Target, the biopolymer transporter ExbD from Sphingomonadales: MKKTIMPGFLFGSAALLTSCLREGQDAAQLVLNVKRDGGGCRVMLQGERVTSERLMEIGRQAKTRRAIVLHDKETPYKCIGGAVFTLQRAGINRVDVAVWDES

Starting nanobody (VHH), numbered sequentially along the chain: QVQLVESGGGLVQAGGSLRLSCAASGYISSIGGMGWYRQAPGKERELVAGILVDDGDTYYADSVKGRFTISRDNAKNTVYLQMNSLKPEDTAVYYCAALRVRRFSRFYWGQGTQVTVSS

The two are predicted to dock like this:
């Protein structure tokens, strides 16, 4: 698409010219918080606790192909790796991992 | 740094088998998982199989489940991908990867090995 920028334009800009611009440019990545839960794992997706199966469903239908897995220093490695591999199985190819301590 | 060295790729006929190996060395104490990924021409790289270091749990892409097996040897520095019942659609460059999970979590990648399945 050729960008058509007119001076003072924003009411009728090039953005209005495609449905892509109506959808905006803010497809948010999936944000997971992963923590220890006894002998297992607690995985929260944007505030919703999810199982591996639910995460697969959400990942397969997501508009984004990006995710970040947040964990604290107490999170078992298996919980982190499991979340990462599950996202990737679902087609979320760009998964970042970061330590986030909420204390 | 983590270094990953792949071996075992090649040309094989459909229905055949191939075994990939990946040796990890260097700063490996905080690796949480290792896996195999593949990239076919014109496609994005995708997970094929993953294995967790802690408990050995495995993960497979749906397209390879039942045909491929990821395993890790007792030395814990080498992972394998046994590929059986190969199909032409399995043709790709296969990459070994390791996920380091400490303070600055990141993926480390091997150089890739070509697997070509002829019909």
């Amino acid at each position: 698409m050729k960008k058509t920028i007119m001076p003072g334009f924003l009411f009728g800009s090039a953005a209005l010219l495609t449905s892509c611009l109506r959808e905006g440019q803010d497809a948010a990545q999936l944000v997971l918080n992963v923590k220890r839960d006894g002998g297992g794992c607690r995985v929260m997706l944007q505030g919703e606790r999810v199982t591996s199966e639910r995460l697969m469903e959400i990942g397969r239908q997501a508009k984004t192909r990006r995710a970040i897995v947040l964990h604290d220093k107490e999170t078992p490695y298996k919980c982190i790796g499991g979340a990462v591999f599950t996202l990737q199985r679902a087609g979320i190819n760009r998964v970042d991992v970061a330590v986030w301590d909420e204390s | 740094q983590v270094q990953l060295v792949e071996s075992g790729g090649g040309l094989v006929q459909a229905g055949g088998s191939l075994r990939l190996s990946c040796a990890a060395s260097g700063y490996i104490s905080s690796i949480g998982g290792m896996g195999w990924y593949r990239q076919a021409p014109g496609k994005e790289r995708e997970l094929v199989a993953g294995i967790l270091v802690d408990d050995g749990d495995t993960y497979y892409a749906d397209s390879v489940k039942g045909r491929f097996t990821i395993s890790r040897d007792n030395a814990k520095n080498t992972v394998y991908l046994q590929m059986n019942s190969l199909k032409p659609e399995d043709t790709a460059v296969y990459y070994c990867a390791a996920l380091r999970v400490r303070r600055f979590s990141r993926f480390y990648w091997g150089q890739g090995t070509q697997v070509t399945v002829s019909s």

All structures and binding effects described here are computed predictions, not measurements.

## Step 1: V101I

With V101I in CDR3, computed binding goes up, and the variant becomes the parent. Like the valine, I101 rests against target Y77 and I80, and its extra carbon probably fills this hydrophobic patch better. Further along the loop, binder R103 and S105 gain backbone-to-backbone hydrogen bonds with V99 and V97 on a target strand.

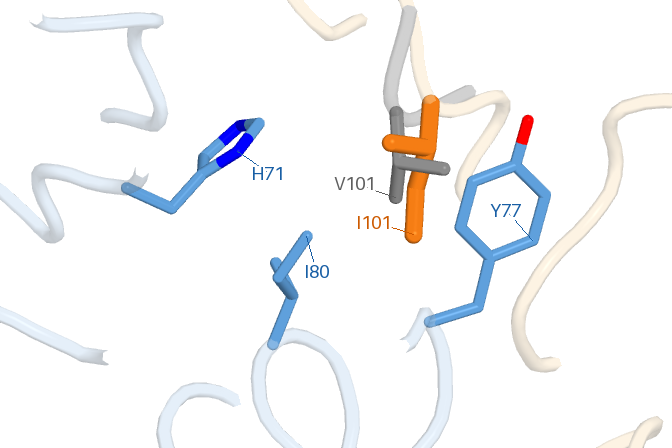
V101I beside target H71, Y77 and I80, with the old side chain in gray, the new one in orange and target residues in blue. In every panel, a dashed line is a polar contact in that particular model; some don't hold up in repeat predictions, and the text doesn't count them.

## Step 2: L52Q

Predicted binding is far weaker with L52Q in CDR2, so the parent stays. The leucine lies across target K78, G81, G82 and F85, whereas the glutamine variant cannot be placed reliably. The glycines leave a flat patch on the target helix, which likely suits a hydrocarbon better than an amide needing hydrogen-bond partners.

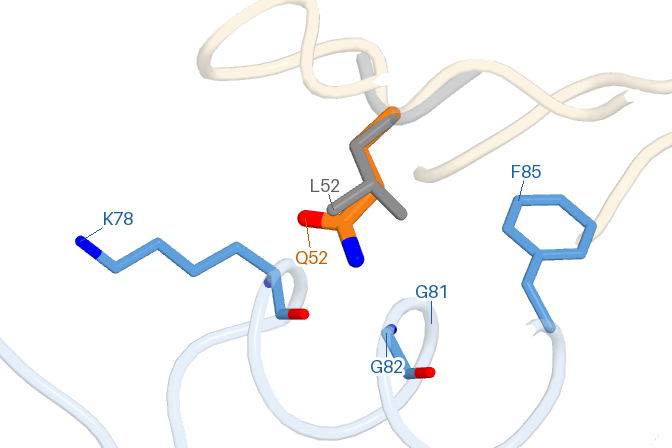
L52Q with target K78, G81, G82 and F85.

## Step 3: Y59D and L99N

Y59D in CDR2 and L99N in CDR3 together greatly underperform the parent in silico and are dropped. In the parent, Y59 covers target G82, F85 and R89, while L99 grazes target V84. The variant has no dependable pose. Replacing both with short polar side chains plausibly costs nonpolar contact, but their effects cannot be separated.

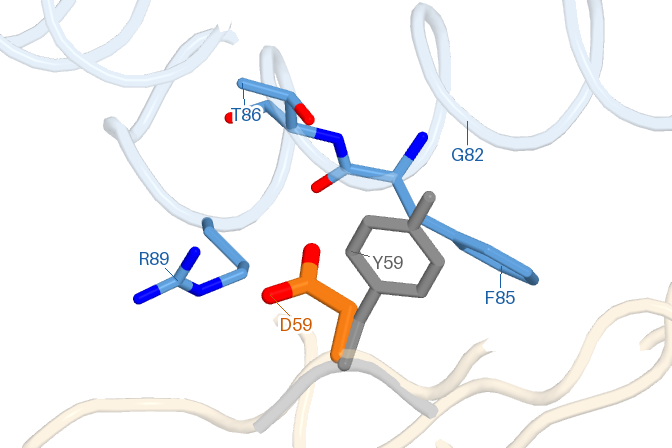
Y59D with target G82, F85, T86 and R89.

## Step 4: L52I and F107W

Combining L52I in CDR2 with F107W in CDR3 gives stronger predicted binding, and both carry forward. W107 keeps the phenylalanine's contact with target V84 and adds a hydrogen bond to the backbone of target V95, which the indole NH makes possible. Binder I52 still meets target K78, G81 and F85 but leaves G82, and binder D54 loses its hydrogen bond to the target K78 backbone. The new bond at 107 may explain the gain, though neither substitution is tested alone.

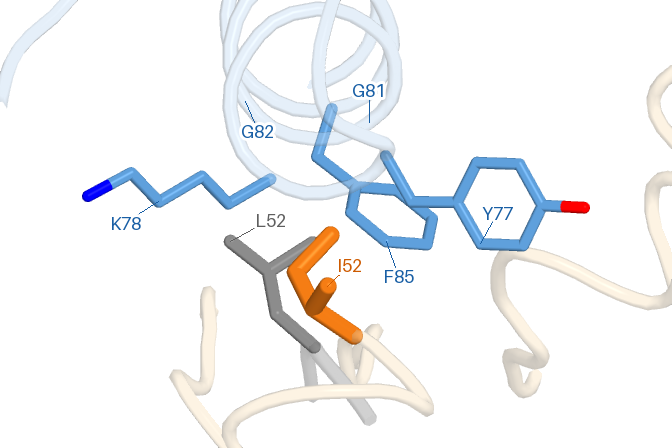
L52I among target Y77, K78, G81, G82 and F85.

## Step 5: Y59F

Computed binding goes down with Y59F in CDR2, and the tyrosine stays. Phenylalanine lies against the same target residues, G82, F85 and R89. Elsewhere, binder R103 is no longer near the like charge of target K73, which should if anything help. The hydroxyl seems to matter, but the contacts do not show why.

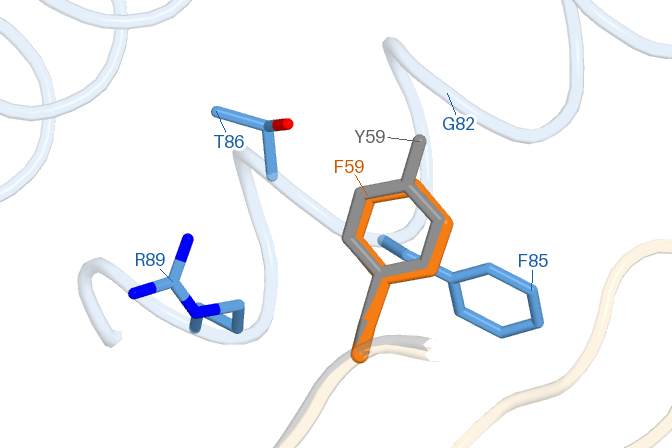
Y59F beside target G82, F85, T86 and R89.

## Step 6: L99Q and R102F

The CDR3 pair L99Q and R102F underperforms in silico and is not kept. Binder L99, which now sits against target V97, gives way to a glutamine that touches and hydrogen-bonds to target Y77. Binder R102 brushes target H71 and V99, while F102 finds no lasting partner. Binder I52 also picks up target Y77, but W107 loses its bond to the target V95 backbone. The gains on the helix may not repay the losses along the strand.

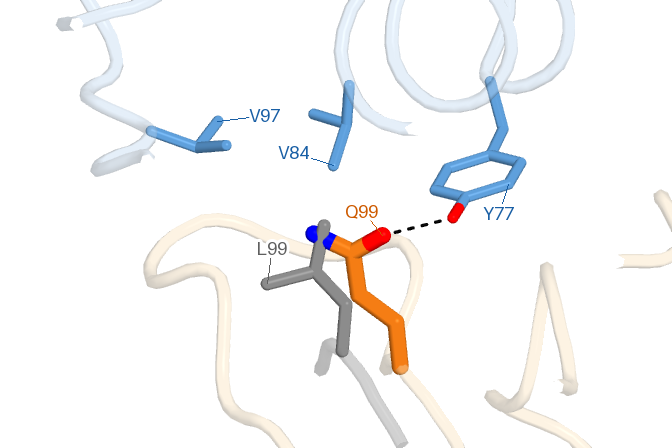
L99Q with target Y77, V84 and V97.

## Step 7: W107Y

W107Y in CDR3 weakens predicted binding, so the parent keeps tryptophan. Tyrosine preserves the hydrogen bond to the target V95 backbone but loses contact with target V84. The broader indole appears useful because it can donate that bond and cover the valine at once.

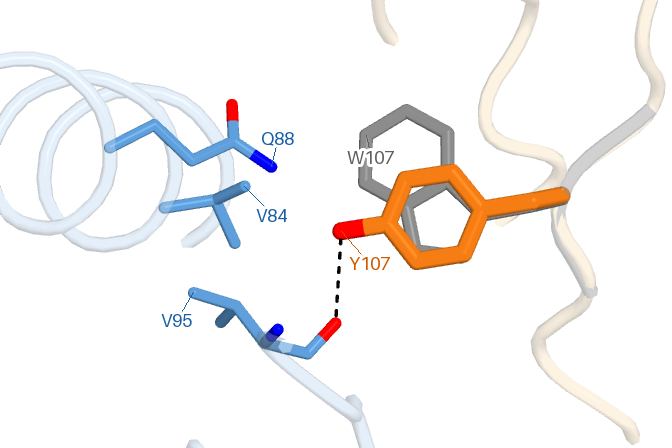
W107Y near target V84, Q88 and V95.

## Step 8: M34F

After M34F in CDR1, computed binding is essentially unchanged, and the parent retains methionine. Either side chain makes only glancing contact with target F85, suggesting little direct role at the interface. The salt bridge from binder E44 to target R65 disappears without an evident net cost.

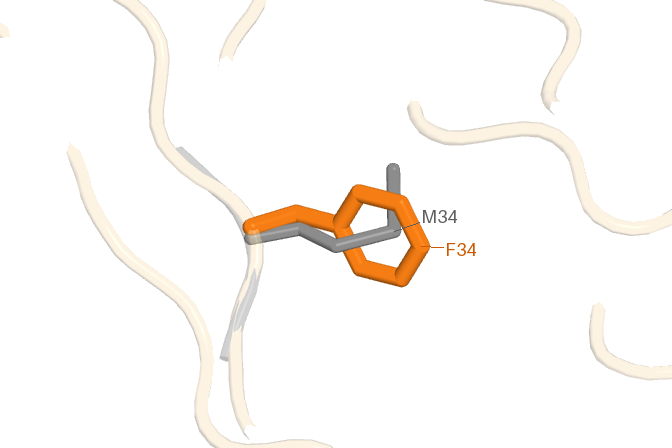
The M34F substitution in the binder.

## Step 9: G32F and F104I

With G32F in CDR1 and F104I in CDR3, predicted binding is weaker, and neither is adopted. Where the glycine only skims target Y77, F32 presses against target Y77, I80 and G81. Binder position 104 goes from no steady contact to a light touch on target V97, and binder D54 gains contact with target Y77. However, binder I52 loses target K78 and binder I101 loses target I80. The new ring may be displacing side chains that already serve this patch.

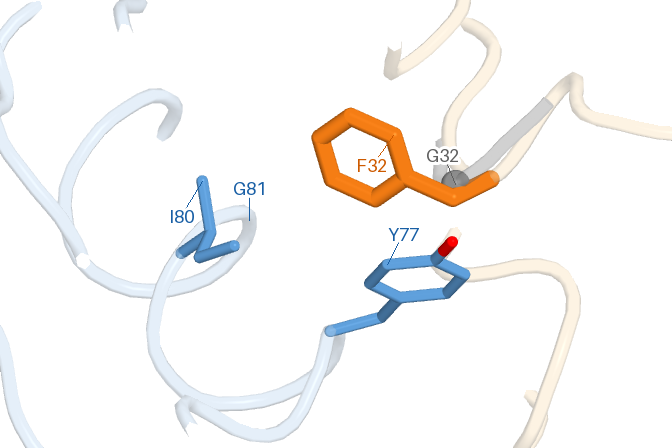
G32F with target Y77, I80 and G81.

## Step 10: Y59M

Y59M in CDR2 sends computed binding sharply down and is discarded. The tyrosine spans target G82, F85 and R89, but the methionine variant yields no trustworthy pose to compare. Hydrophobicity alone seems insufficient, and a flat, rigid ring probably fits this helix face better than a flexible chain.

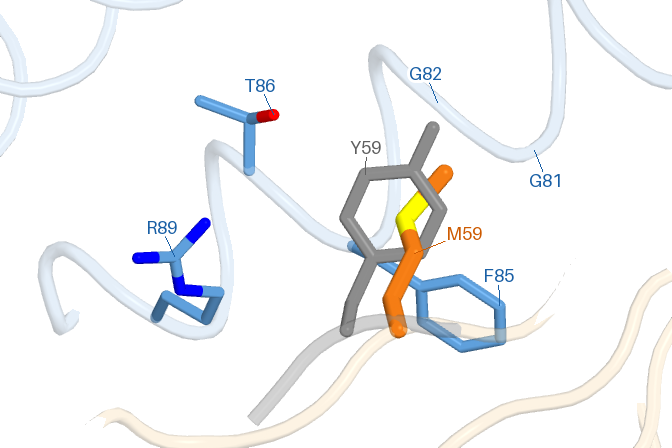
Y59M among target G81, G82, F85, T86 and R89.

## Step 11: Y59N and I101V

A variant carrying Y59N in CDR2 and I101V in CDR3 underperforms by a wide margin in silico, leaving the parent in place. N59 reaches target F85 and R89 but loses the tyrosine's contact with G82. V101 still touches target Y77 and I80, and binder R103 moves away from target K73. Both substitutions may contribute, since one reverses step 1 and the other removes a tyrosine favored in steps 5 and 10.

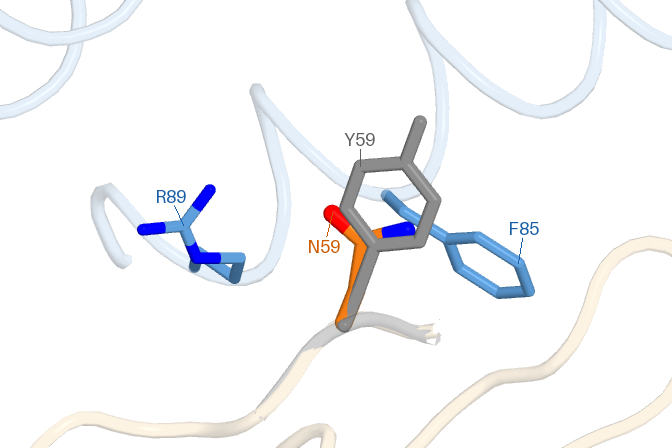
Y59N beside target F85 and R89.

## Step 12: G33Q and R102G

G33Q in CDR1 with R102G in CDR3 outperforms the parent in silico and replaces it. Binder G33 has no steady target contact, whereas Q33 reaches target V84 and F85. At binder position 102, glycine stays as marginal to target H71 and V99 as arginine. The added packing on the helix is the visible gain, but glycine could also relax the loop, so the credit belongs to the pair.

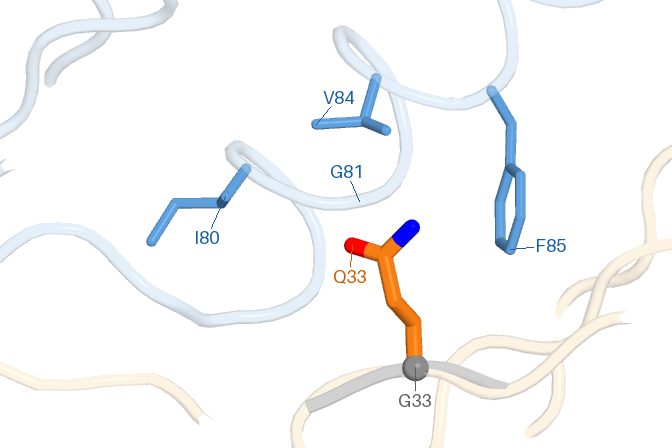
G33Q with target I80, G81, V84 and F85.

## Step 13: W107L

Predicted binding becomes much weaker with W107L in CDR3, which is rejected. The parent's tryptophan covers target V84 and bonds to the target V95 backbone, while the variant has no reliable placement. Leucine is smaller and has no side-chain donor. Together with step 7, this suggests that both roles of the indole count.

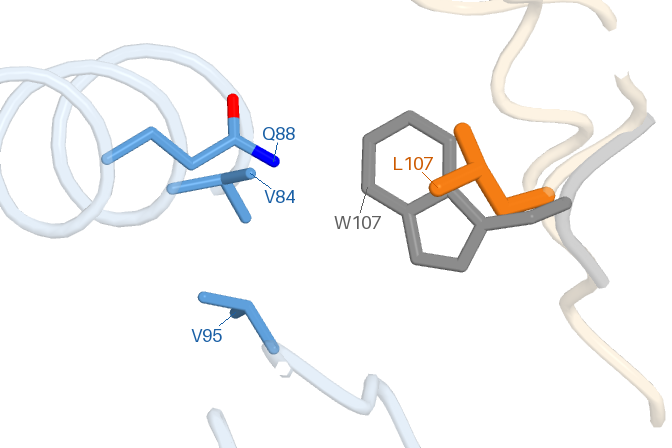
W107L near target V84, Q88 and V95.

## Step 14: G50N and G102D

When G50N in CDR2 accompanies G102D in CDR3, computed binding goes down steeply, and both glycines stay. In the parent, G50 lightly touches target F85, and G102 skims target H71 and V99. The variant's pose is too uncertain to read. Asparagine might crowd target F85, or aspartate might disturb the loop, but neither is isolated.

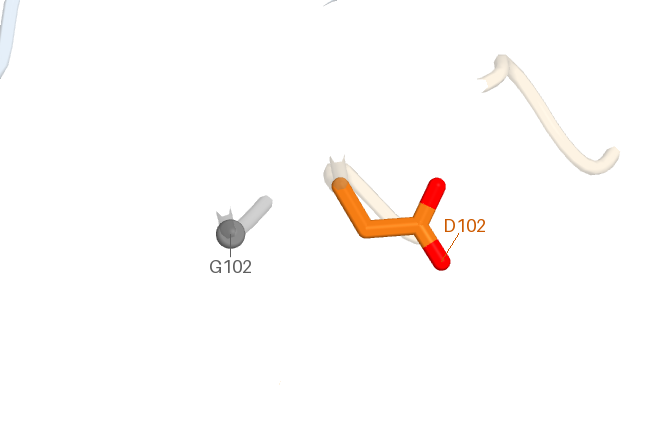
The G102D substitution in the binder.

## Step 15: D54I

D54I in CDR2 heavily underperforms in silico and is set aside. The aspartate sits at the fringe of target Y77 and K78. With isoleucine the binder shifts, leaving I54 just within reach of target R66. Binder Q33 loses target V84 and F85, and framework Y37 loses its packing against target Q88. The aspartate may support the loop's shape, as its sparse contacts do not explain so large an effect.

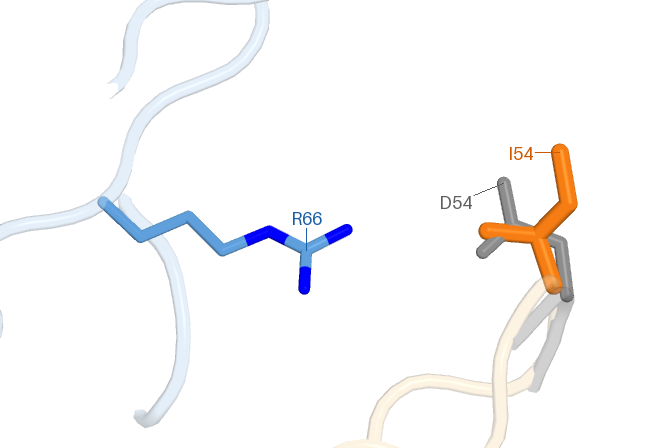
D54I with target R66.

## Step 16: D55Y

D55Y in CDR2 makes predicted binding far weaker, so the parent stands. The aspartate only grazes target K78, while the tyrosine settles against target Y77 and K78. That added contact does not explain the result. One possibility is that a small acidic residue better suits this loop near the target's lysine.

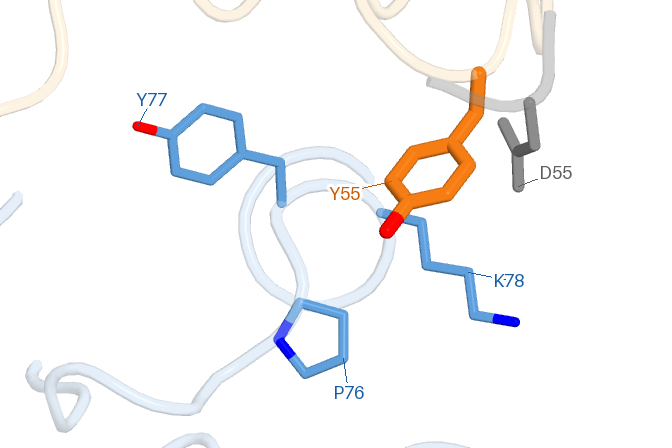
D55Y beside target P76, Y77 and K78.

## Step 17: I51V and I52R

The CDR2 substitutions I51V and I52R bring computed binding far down and are not retained. Binder position 51 hardly meets target F85 with either residue. R52 keeps target F85 but loses K78 and G81, and the binder moves. Its Q33 trades target V84 and F85 for a hydrogen bond to target Q88. Binder D57 and Y59 gain contact with target F85 and Q88, respectively, while binder Y37 no longer packs against Q88. A long cationic side chain is probably a poor match for the flat patch beside target K78, although I51V may contribute.

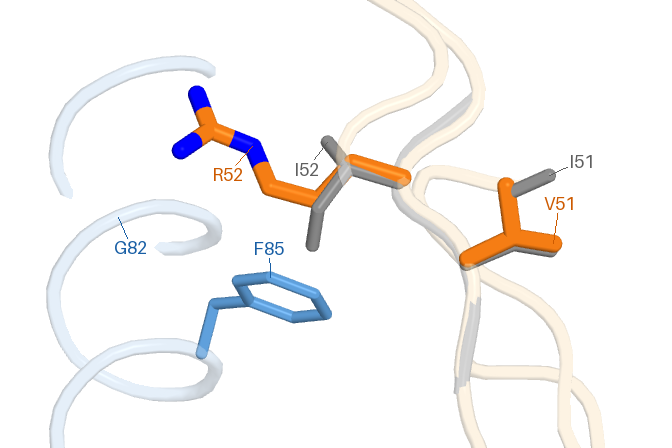
I51V and I52R with target G82 and F85.

## Final design and what the target favors

The best design is the parent from step 12, carrying G33Q, L52I, V101I, R102G and F107W. Its predicted binding is far stronger than that of the starting nanobody, and its interface is modelled with confidence.

Final sequence: QVQLVESGGGLVQAGGSLRLSCAASGYISSIGQMGWYRQAPGKERELVAGIIVDDGDTYYADSVKGRFTISRDNAKNTVYLQMNSLKPEDTAVYYCAALRIGRFSRWYWGQGTQVTVSS

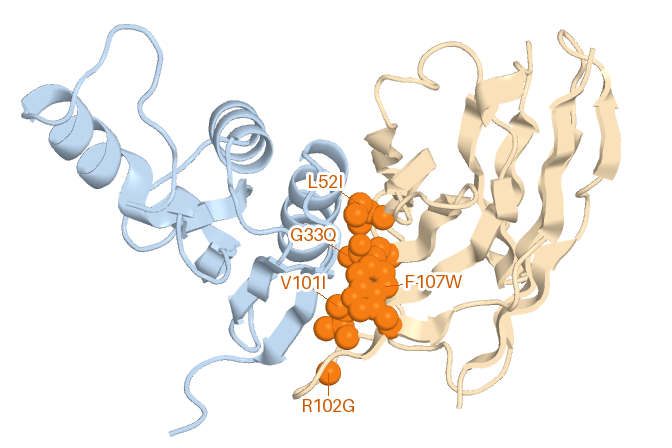
The final complex, with the target in pale blue, the binder in pale orange and side chains that differ from the start as orange spheres.

The predictions favor a binder that covers the target's helical face from Y77 to R89 and pairs with the neighboring strand. On the helix, they favor a branched aliphatic residue at binder 52 over target K78, G81 and F85, isoleucine at 101 against target Y77 and I80, and tyrosine at 59 across target G82, F85 and R89. Glutamine at 33, introduced with glycine at 102, adds coverage of target V84 and F85.

Along the strand, the preferred tryptophan at binder 107 links target V84 to the V95 backbone. Binder L99 rests on target V97, and the backbones of binder R103 and S105 pair with target V99 and V97.

The framework supplies further modelled contacts, none tested by substitution. Binder Y37 and L47 meet target Q88, binder E44 forms a salt bridge with target R65, and binder D62 does so with target R60 and R89.

The predictions disfavor polar or charged residues at binder 52, replacing Y59, shrinking W107, and putting bulky hydrophobic groups in place of D54 or D55. They also caution against adding contacts around target Y77 at the expense of established ones.